Researcher: The surface to be covered is a stretch of helix and a neighbouring loop on a Roadblock/LAMTOR2 domain-containing protein from the TACK group.

The target sequence is: MKAKYALEQSALEQKCDTLLKENEIRFVGLINSMGRLVAGGFKSCIDSPEDEAERQKMYMELVLRVSMRKDFDYCLGEVKYSASRREKAVMMSFPIDSFVMLISAEPNVDIDKTAGKIIKTIELN

The starting design, a three-helix minibinder of 64 residues, is: NDEDMTDSDFFQRKLAITKSGLSDAVKKRKLRRLYRRFKRVVERRGGKDERDQALLAFFELYLQ

Predicted complex (target, then binder):
């Protein structure tokens, strides 16, 4: 089982790179169960220590929210994706085993269409 | 009472603070108090599983 996680993480890292090529995508990050970004990033590199610290808090909060949602899988089924539309971005999260893929996109995207394309990419061998 | 606070209770209280009409300064103070309280709850229950470890890491990051 542990060897499969390593192989699956590598495949997920490749999918981050693929998704970052889409015009409407700003950020694709693979986040582990401890809230660490292990693959991906922003399409353009603008680095700020203050921004980095706030991003870390956001990743931790996201992982905890995803974990809490799984408590209801027994009656609601698995979460396929979650999304929020903010004034400046659409944020989407995709739970994948013990990982979460966090994706930010242009604020005007069609959320369901975009999430559907992302899921197809994640599921593609 | 602190010892009875479940993970669900914690997130509900956190949500109530963040969605309130309170000032940012007041929200920050209330969130820090809530995080300290629940940190103790998680520590008392052993803090061993992955969610507990993530919660403790989150509280350490936020309360610095």
């Amino acid at each position: 089982m542990k060897a499969k996680y390593a192989l699956e993480q590598s495949a997920l890292e490749q999918k981050c790179d693929t998704l970052l090529k889409e015009n409407e995508i700003r950020f694709v990050g693979l986040i582990n169960s401890m809230g660490r970004l292990v693959a991906g990033g922003f399409k353009s590199c603008i680095d700020s220590p203050e921004d980095e610290a706030e991003r870390q808090k956001m990743y931790m909060e996201l992982v905890l929210r995803v974990s809490m949602r799984k408590d209801f899988d027994y009656c609601l089924g698995e979460v396929k994706y979650s999304a929020s539309r903010r004034e400046k971005a659409v944020m989407m999260s995709f739970p994948i085993d013990s990982f979460v893929m966090l994706i930010s996109a242009e604020p005007n995207v069609d959320i369901d269409k975009t999430a559907g394309k992302i899921i197809k990419t994640i599921e593609l061998n | 009472n602190d010892e009875d606070m479940t993970d669900s209770d914690f997130f509900q209280r956190k949500l109530a603070i963040t969605k309130s009409g309170l000032s940012d300064a007041v929200k920050k103070r209330k969130l820090r108090r809530l995080y300290r309280r629940f940190k103790r709850v998680v520590e008392r229950r052993g803090g061993k599983d992955e969610r507990d470890q993530a919660l403790l890491a989150f509280f350490e990051l936020y309360l610095q």

Modeller: All structures and binding outcomes here are computed, not measured. I label target residues as such, and all others are the binder's.

Researcher: Y62->H changes helix 3 of the starting design, which has no reliable pose to read contacts from. Is it a predicted gain or loss for binding?

Modeller: A predicted gain, making this the best design so far. H62 rests against target K57. The smaller ring may fit better beside that lysine, though there is no earlier pose to compare.

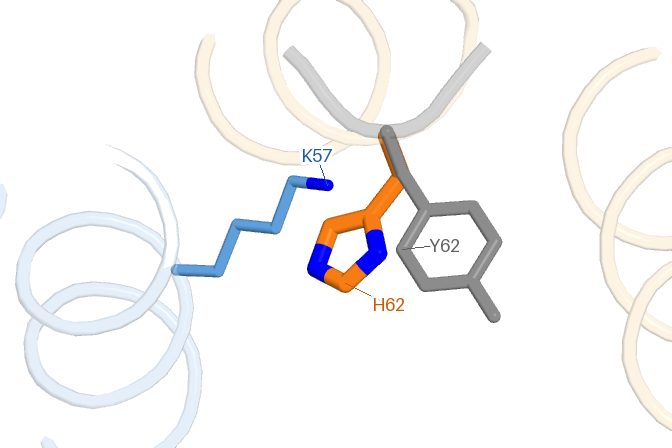
Y62->H beside target K57, with the old side chain gray, the new one orange and target residues blue. Here and below, any dashes link polar atoms that lie close in one sampled model; the text follows the consensus of the predictions, so the two can differ.

Researcher: S8 in helix 1 grazes target M68, and E50 in helix 3 hydrogen-bonds to target S33. True or false: S8->F with E50->Y weakens predicted binding.

Modeller: True, it is predicted to be far weaker. The mutant has no dependable pose. Either new ring could crowd the interface, and the two effects cannot be separated.

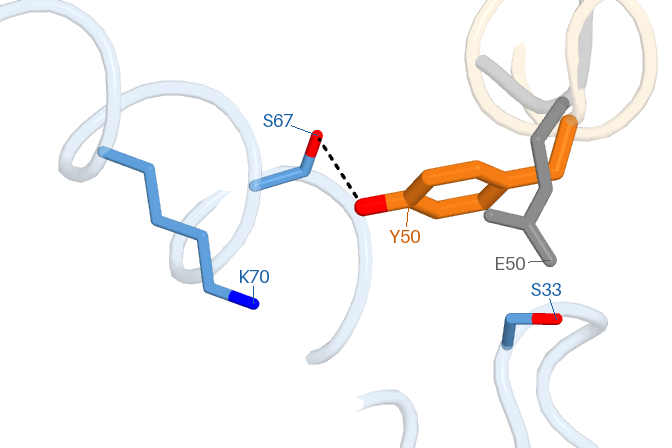
E50->Y with target S33, S67 and K70.

Researcher: N1->S, K19->Y and R40->A sit in the opening loop, helix 1 and helix 2, where none of the old residues steadily touches the target. Is the modelled binder stronger or weaker?

Modeller: Weaker in the prediction, and its placement becomes uncertain. The contacts do not explain why.

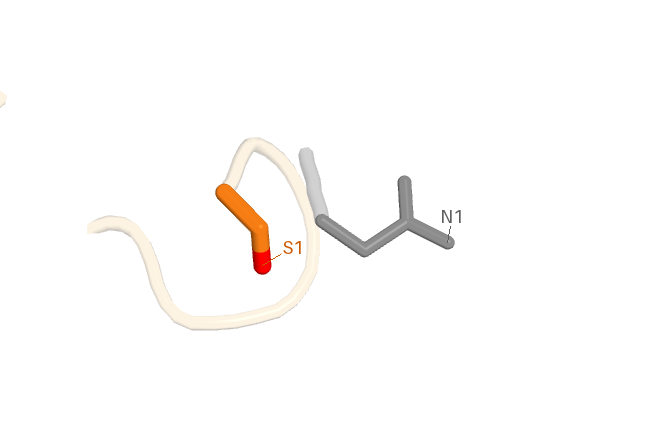
N1->S, with no target residue near enough to draw.

Researcher: Take Q12->R, K14->F and F58->M. In helix 1, Q12 has no lasting contact and K14 forms a salt bridge with target E61. F58 in helix 3 lies against target M60, E61 and L64. Is this mutant expected to bind more tightly?

Modeller: Yes, predicted binding is much tighter, and all three carry forward. M58 covers the same residues, while R12 and F14 make no steady contact. L15 now meets target E61 and K19 takes over the salt bridge, while Q53 leaves target M34. Helix 1 may be settling better, but no single substitution can take the credit.

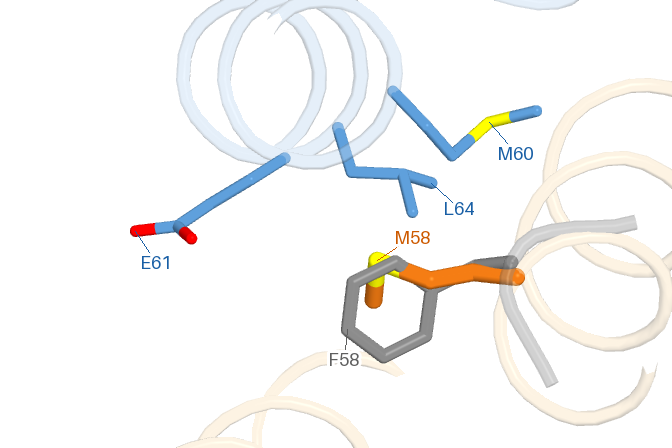
F58->M with target M60, E61 and L64.

Researcher: K19->Y replaces that salt-bridging lysine, V26->T changes a helix 2 residue with no target partner, and M58->F puts the ring back where methionine meets target M60, E61 and L64. A predicted gain or loss?

Modeller: A large predicted loss, with no trustworthy pose. Losing the charge pair or stiffening position 58 could be responsible, but this mutant cannot tell us.

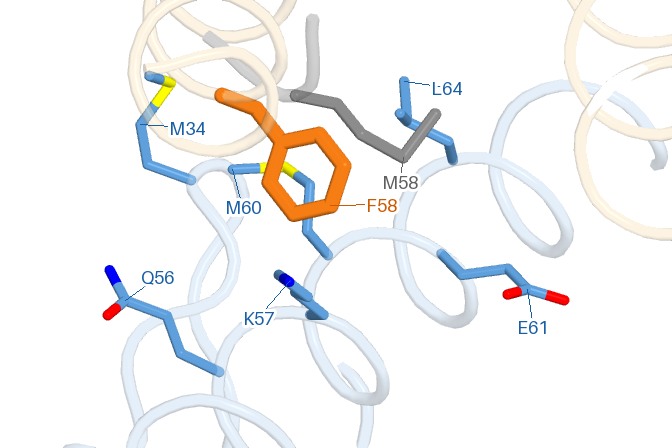
M58->F, laid onto the earlier design's pose, with nearby target residues including M60, E61 and L64.

Researcher: In helix 3, E50 hydrogen-bonds to target S33, A54 skims target S33, M34, M60 and L64, and M58 covers target M60, E61 and L64. True or false: E50->I, A54->E and M58->I together weaken modelled binding.

Modeller: True, modelled binding falls sharply, and no clear pose emerges. Glutamate may be unwelcome among those greasy target side chains, and branched isoleucine may fit less easily than methionine.

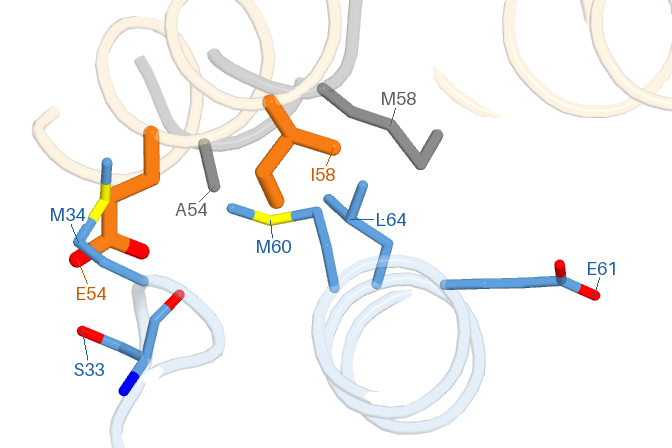
M58->I and A54->E, laid onto the earlier design's pose, with target S33, M34, M60, E61 and L64.

Researcher: In helix 1, T18->I changes a residue with no steady contact, and K19->Y replaces the lysine paired with target E61. Is the prediction stronger or weaker than for the best design so far?

Modeller: Stronger binding is predicted, and both are kept. Y19 lies against target E61 and hydrogen-bonds to it, while I18 finds no lasting partner. Tyrosine plausibly helps by offering both a broad surface and a hydroxyl, though I18 may contribute too.

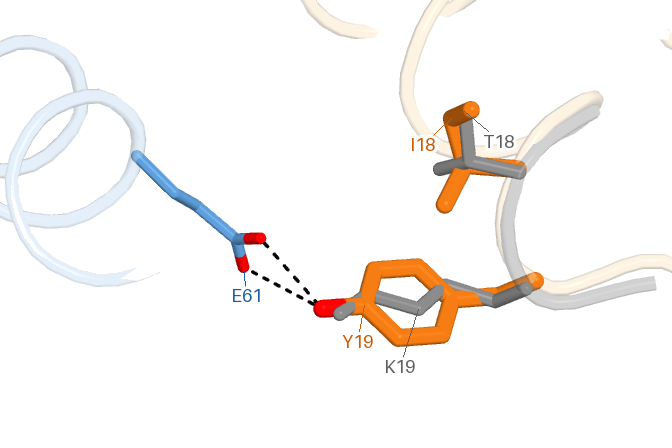
K19->Y and T18->I with target E61.

Researcher: N1->S and M5->L change loop residues that have no hold on the target, and M58->F changes the methionine on target M60, E61 and L64. Is computed binding tighter?

Modeller: No, it is computed to be far weaker. The loop residues still make no steady contact, and F58 touches target M60 and E61 but misses target L64. That lost hydrophobic contact is a possible cause.

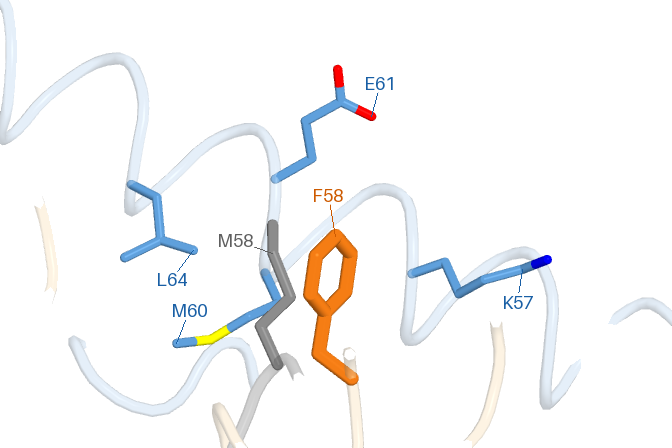
M58->F with target K57, M60, E61 and L64.

Researcher: F11 in helix 1 sits against target L64, R65 and M68, E50 bonds to target S33, and A54 brushes the target's loop and helix. Do F11->H, E50->T and A54->I give a predicted gain or loss?

Modeller: A heavy predicted loss, leaving no reliable pose. Polar histidine probably suits the target's leucine and methionine less than phenylalanine does, although the other substitutions may share the blame.

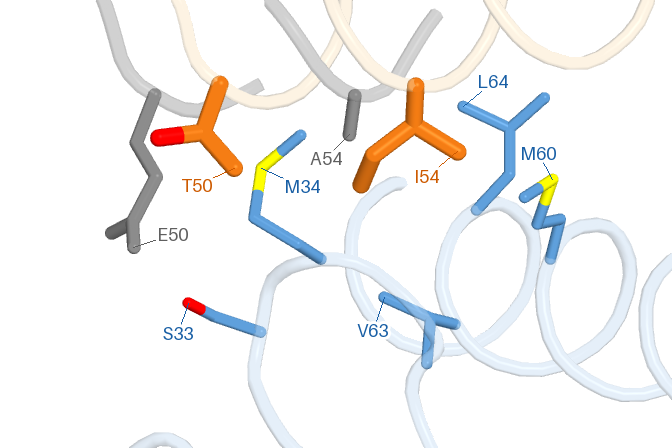
A54->I and E50->T with target S33, M34, M60, V63 and L64.

Researcher: True or false: M58->F alone, at the contact with target M60, E61 and L64, weakens predicted binding.

Modeller: True, the predicted drop is large and the pose is uncertain. Here the substitution is isolated, so methionine is preferred in this version of the binder. Perhaps its flexible chain adapts to the surrounding residues where a rigid ring cannot.

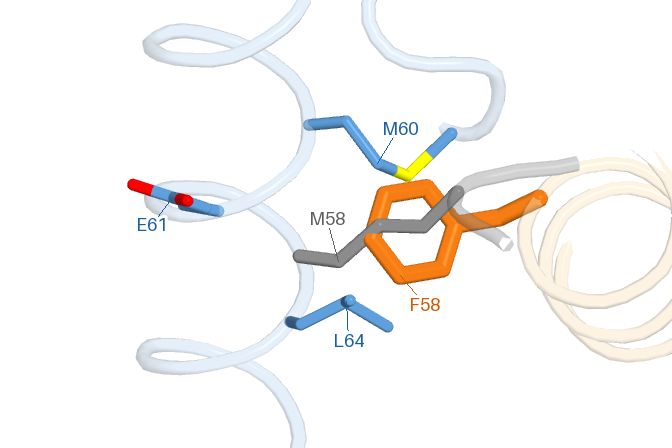
M58->F with target M60, E61 and L64.

Researcher: Consider R51->M, M58->L and H62->D in helix 3. R51 hydrogen-bonds to the side chain and backbone of target S67, leans on target M68 and forms a salt bridge with target D71. M58 covers target M60, E61 and L64, and H62 meets target K57. Stronger or weaker in the model?

Modeller: Much weaker in the model, without a settled pose. Methionine cannot reproduce arginine's polar bonds, which is a likely cost, though all three substitutions alter the interface.

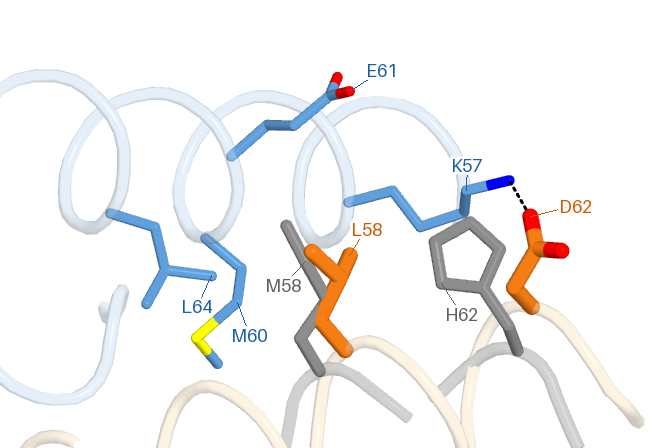
M58->L and H62->D with target K57, M60, E61 and L64.

Researcher: F11->Y adds a hydroxyl to the ring on target L64, R65 and M68. L61->I reshapes a helix 3 residue lying on target Q56, K57 and M60. Is tighter binding expected?

Modeller: No, far weaker binding is expected. Y11 loses target R65, I61 keeps only target K57, and L15 and Y19 no longer pack against target E61. These modest chemical changes seem to loosen the fit of both helices.

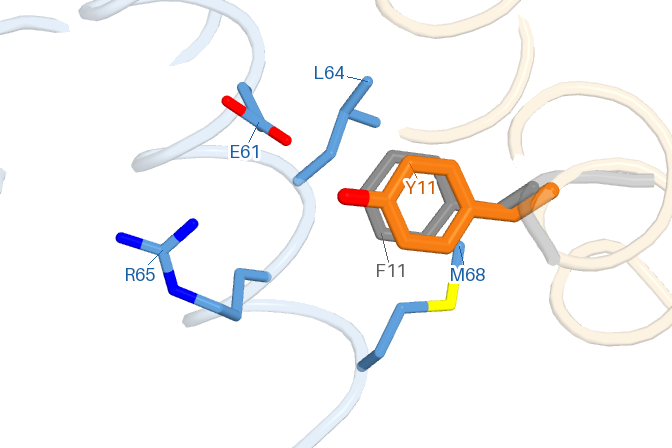
F11->Y with target E61, L64, R65 and M68.

Researcher: F11->L removes that same ring, L55->K changes a helix 3 contact with target L64, and H62->N changes the contact with target K57. A computed gain or loss?

Modeller: A large computed loss, and the binder cannot be placed with confidence. A smaller side chain at 11 and a charge at 55 could both erode the hydrophobic cover over target L64.

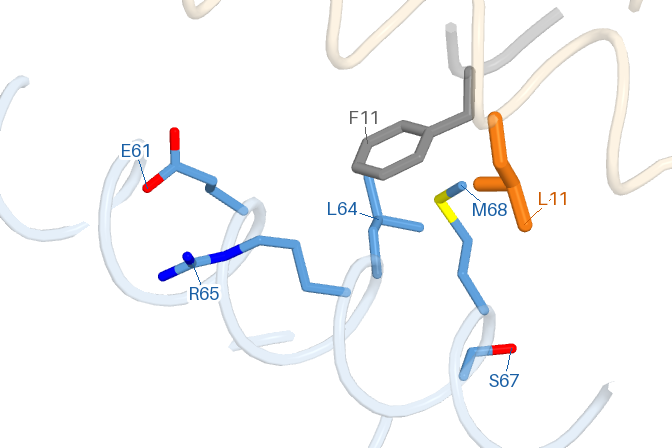
F11->L with target E61, L64, R65, S67 and M68.

Researcher: E50->M replaces the hydrogen-bond partner of target S33, and M58->Q the methionine on target M60, E61 and L64. True or false: predicted binding weakens.

Modeller: True, it is predicted to weaken greatly, with no convincing pose. Glutamine is about as long as methionine but polar, so it may be costly to bury there. An effect from position 50 remains possible.

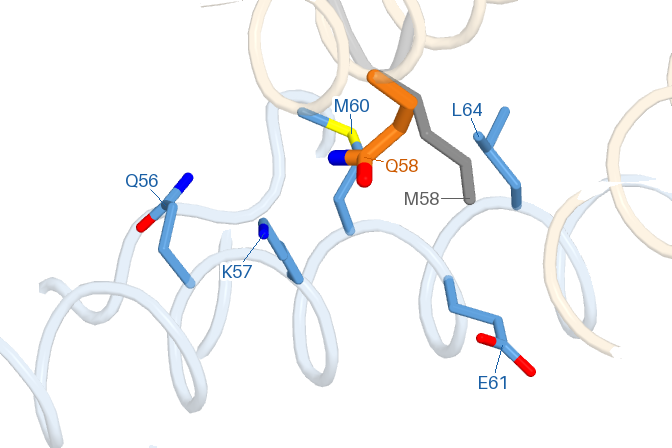
M58->Q, laid onto the earlier design's pose, with target Q56, K57, M60, E61 and L64.

Researcher: What about F14->A, A54->F and M58->F? F14 has no steady target contact, A54 only skims target S33, M34, M60 and L64, and M58 lies on target M60, E61 and L64. A stronger or weaker predicted binder?

Modeller: A stronger predicted binder, so all three join the best design so far. F54 nestles against target M34, M60, V63 and L64, and F58 keeps methionine's partners. E50 loses its bond to target S33, and L61 leaves target M60. Since M58->F alone does badly, its effect depends on its companions. F54 may fill a hydrophobic hollow, or removing F14 may make room for F58.

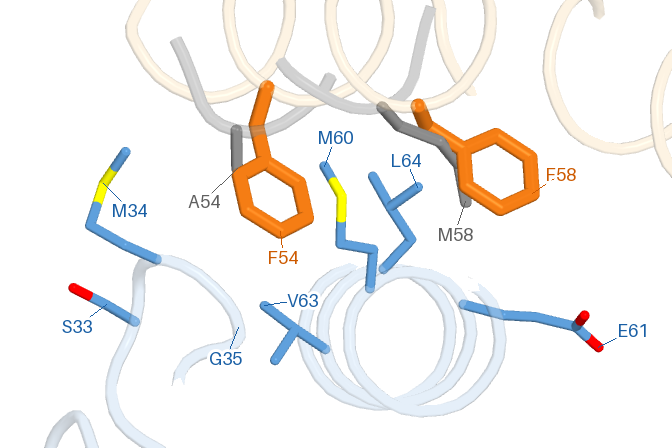
A54->F and M58->F with nearby target residues including M34, M60, E61, V63 and L64.

Researcher: L55 touches target L64, F58 touches target M60, E61 and L64, and L61 touches target Q56 and K57. Do L55->H, F58->Y and L61->K tighten modelled binding?

Modeller: No, modelled binding is far weaker and the pose is unresolved. All three make this face of helix 3 more polar, which probably spoils its packing, and K61 might also repel target K57.

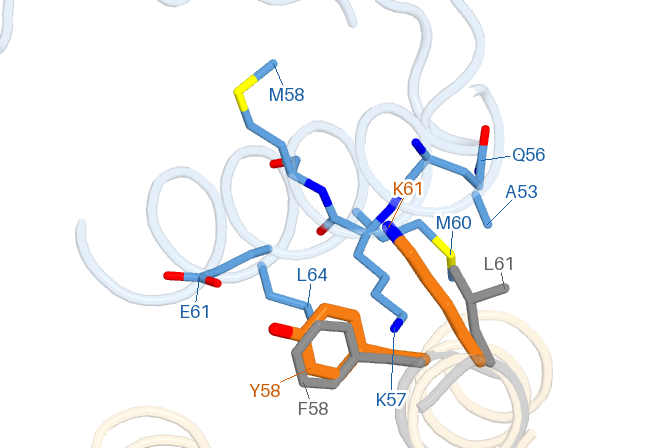
F58->Y and L61->K, laid onto the earlier design's pose, with target residues including Q56, K57, M60, E61 and L64.

Researcher: In helix 1, S8 now rests on target M68, F11 spans target E61, L64, R65 and M68, and Y19 bonds to target E61. Are S8->P, F11->I and Y19->R a predicted gain or loss?

Modeller: A large predicted loss. P8 loses contact, I11 reaches only target L64 and M68, and R19 sits near the like charge of target R65. E50 regains its bond to target S33, but R51 lets go of target M68, D71 and the S67 backbone. Poorer packing and repulsion in helix 1 may be unsettling helix 3 as well.

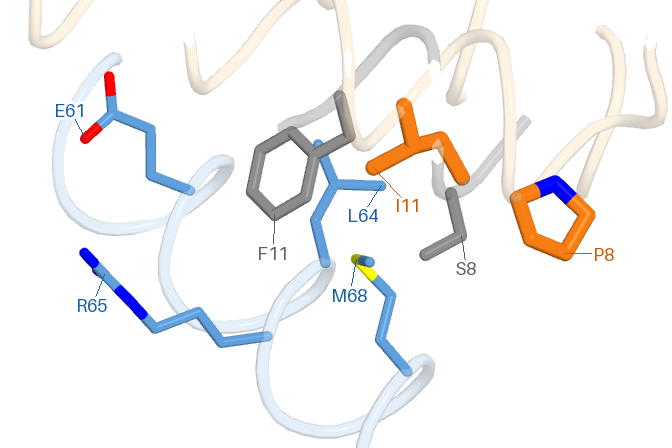
F11->I and S8->P with target E61, L64, R65 and M68.

Researcher: R33->P and R45->Q change helix 2 residues with no lasting target contact, and F54->A removes the ring on target M34, M60, V63 and L64. True or false: computed binding weakens.

Modeller: False, computed binding barely shifts, and the best design so far stays as it is. A54 makes only glancing contact and P33 and Q45 make no steady one, but E50 regains target S33 and L61 regains target M60, which may compensate. This suggests that F58 does not need F54, and that removing F14 may be what accommodates it.

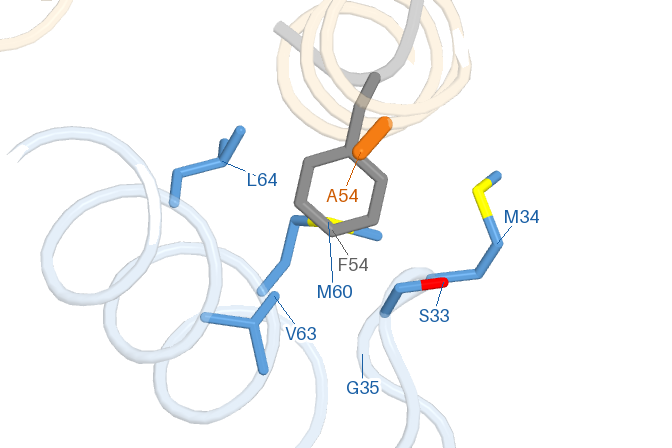
F54->A with target S33, M34, G35, M60, V63 and L64.

Researcher: F11->M replaces the ring on target E61, L64, R65 and M68, R51->V the arginine on target S67, M68 and D71, and F54->Y the ring on target M34, M60, V63 and L64. Is the mutant predicted to be stronger or weaker?

Modeller: Far weaker by prediction, with no credible pose. Valine lacks arginine's reach and charge, a plausible cause, but either ring substitution could add to the loss.

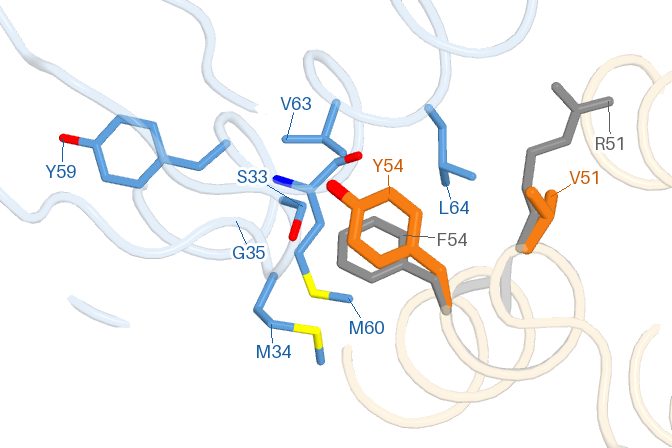
F54->Y and R51->V, laid onto the earlier design's pose, with target residues including M34, M60, V63 and L64.

Researcher: Which design comes out best overall?

Modeller: The one carrying Q12->R, K14->A, T18->I, K19->Y, A54->F and Y62->H relative to the start. It has a confidently modelled interface and is predicted to bind far better than the starting design.

Its sequence is: NDEDMTDSDFFRRALAIIYSGLSDAVKKRKLRRLYRRFKRVVERRGGKDERDQFLLAFFELHLQ

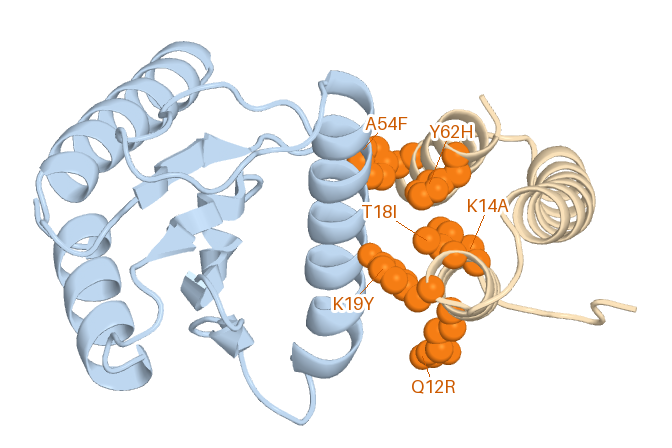
The final complex, with the target pale blue, the binder pale orange and side chains that differ from the start as orange spheres.

Researcher: What does this target want from a binder?

Modeller: The predictions favor a hydrophobic centre, with F11, L55 and F58 covering the strip formed by target M60, L64 and M68. F54 extends it to target M34 and V63, although alanine can serve there. Position 58 depends on context, preferring methionine when F14 is present and accepting phenylalanine in designs with A14.

Around that centre, they favor a long, positive hydrogen-bond donor, R51, for target S67 and D71, with L15 and Y19 against target E61, L61 and H62 against target K57, and a small S8 beside target M68.

They disfavor polar or charged side chains at 54, 55 and 58, replacements for F11 or R51, and arginine at 19 near target R65. Those warnings come from mutants with several substitutions, so each is an inference about the individual position.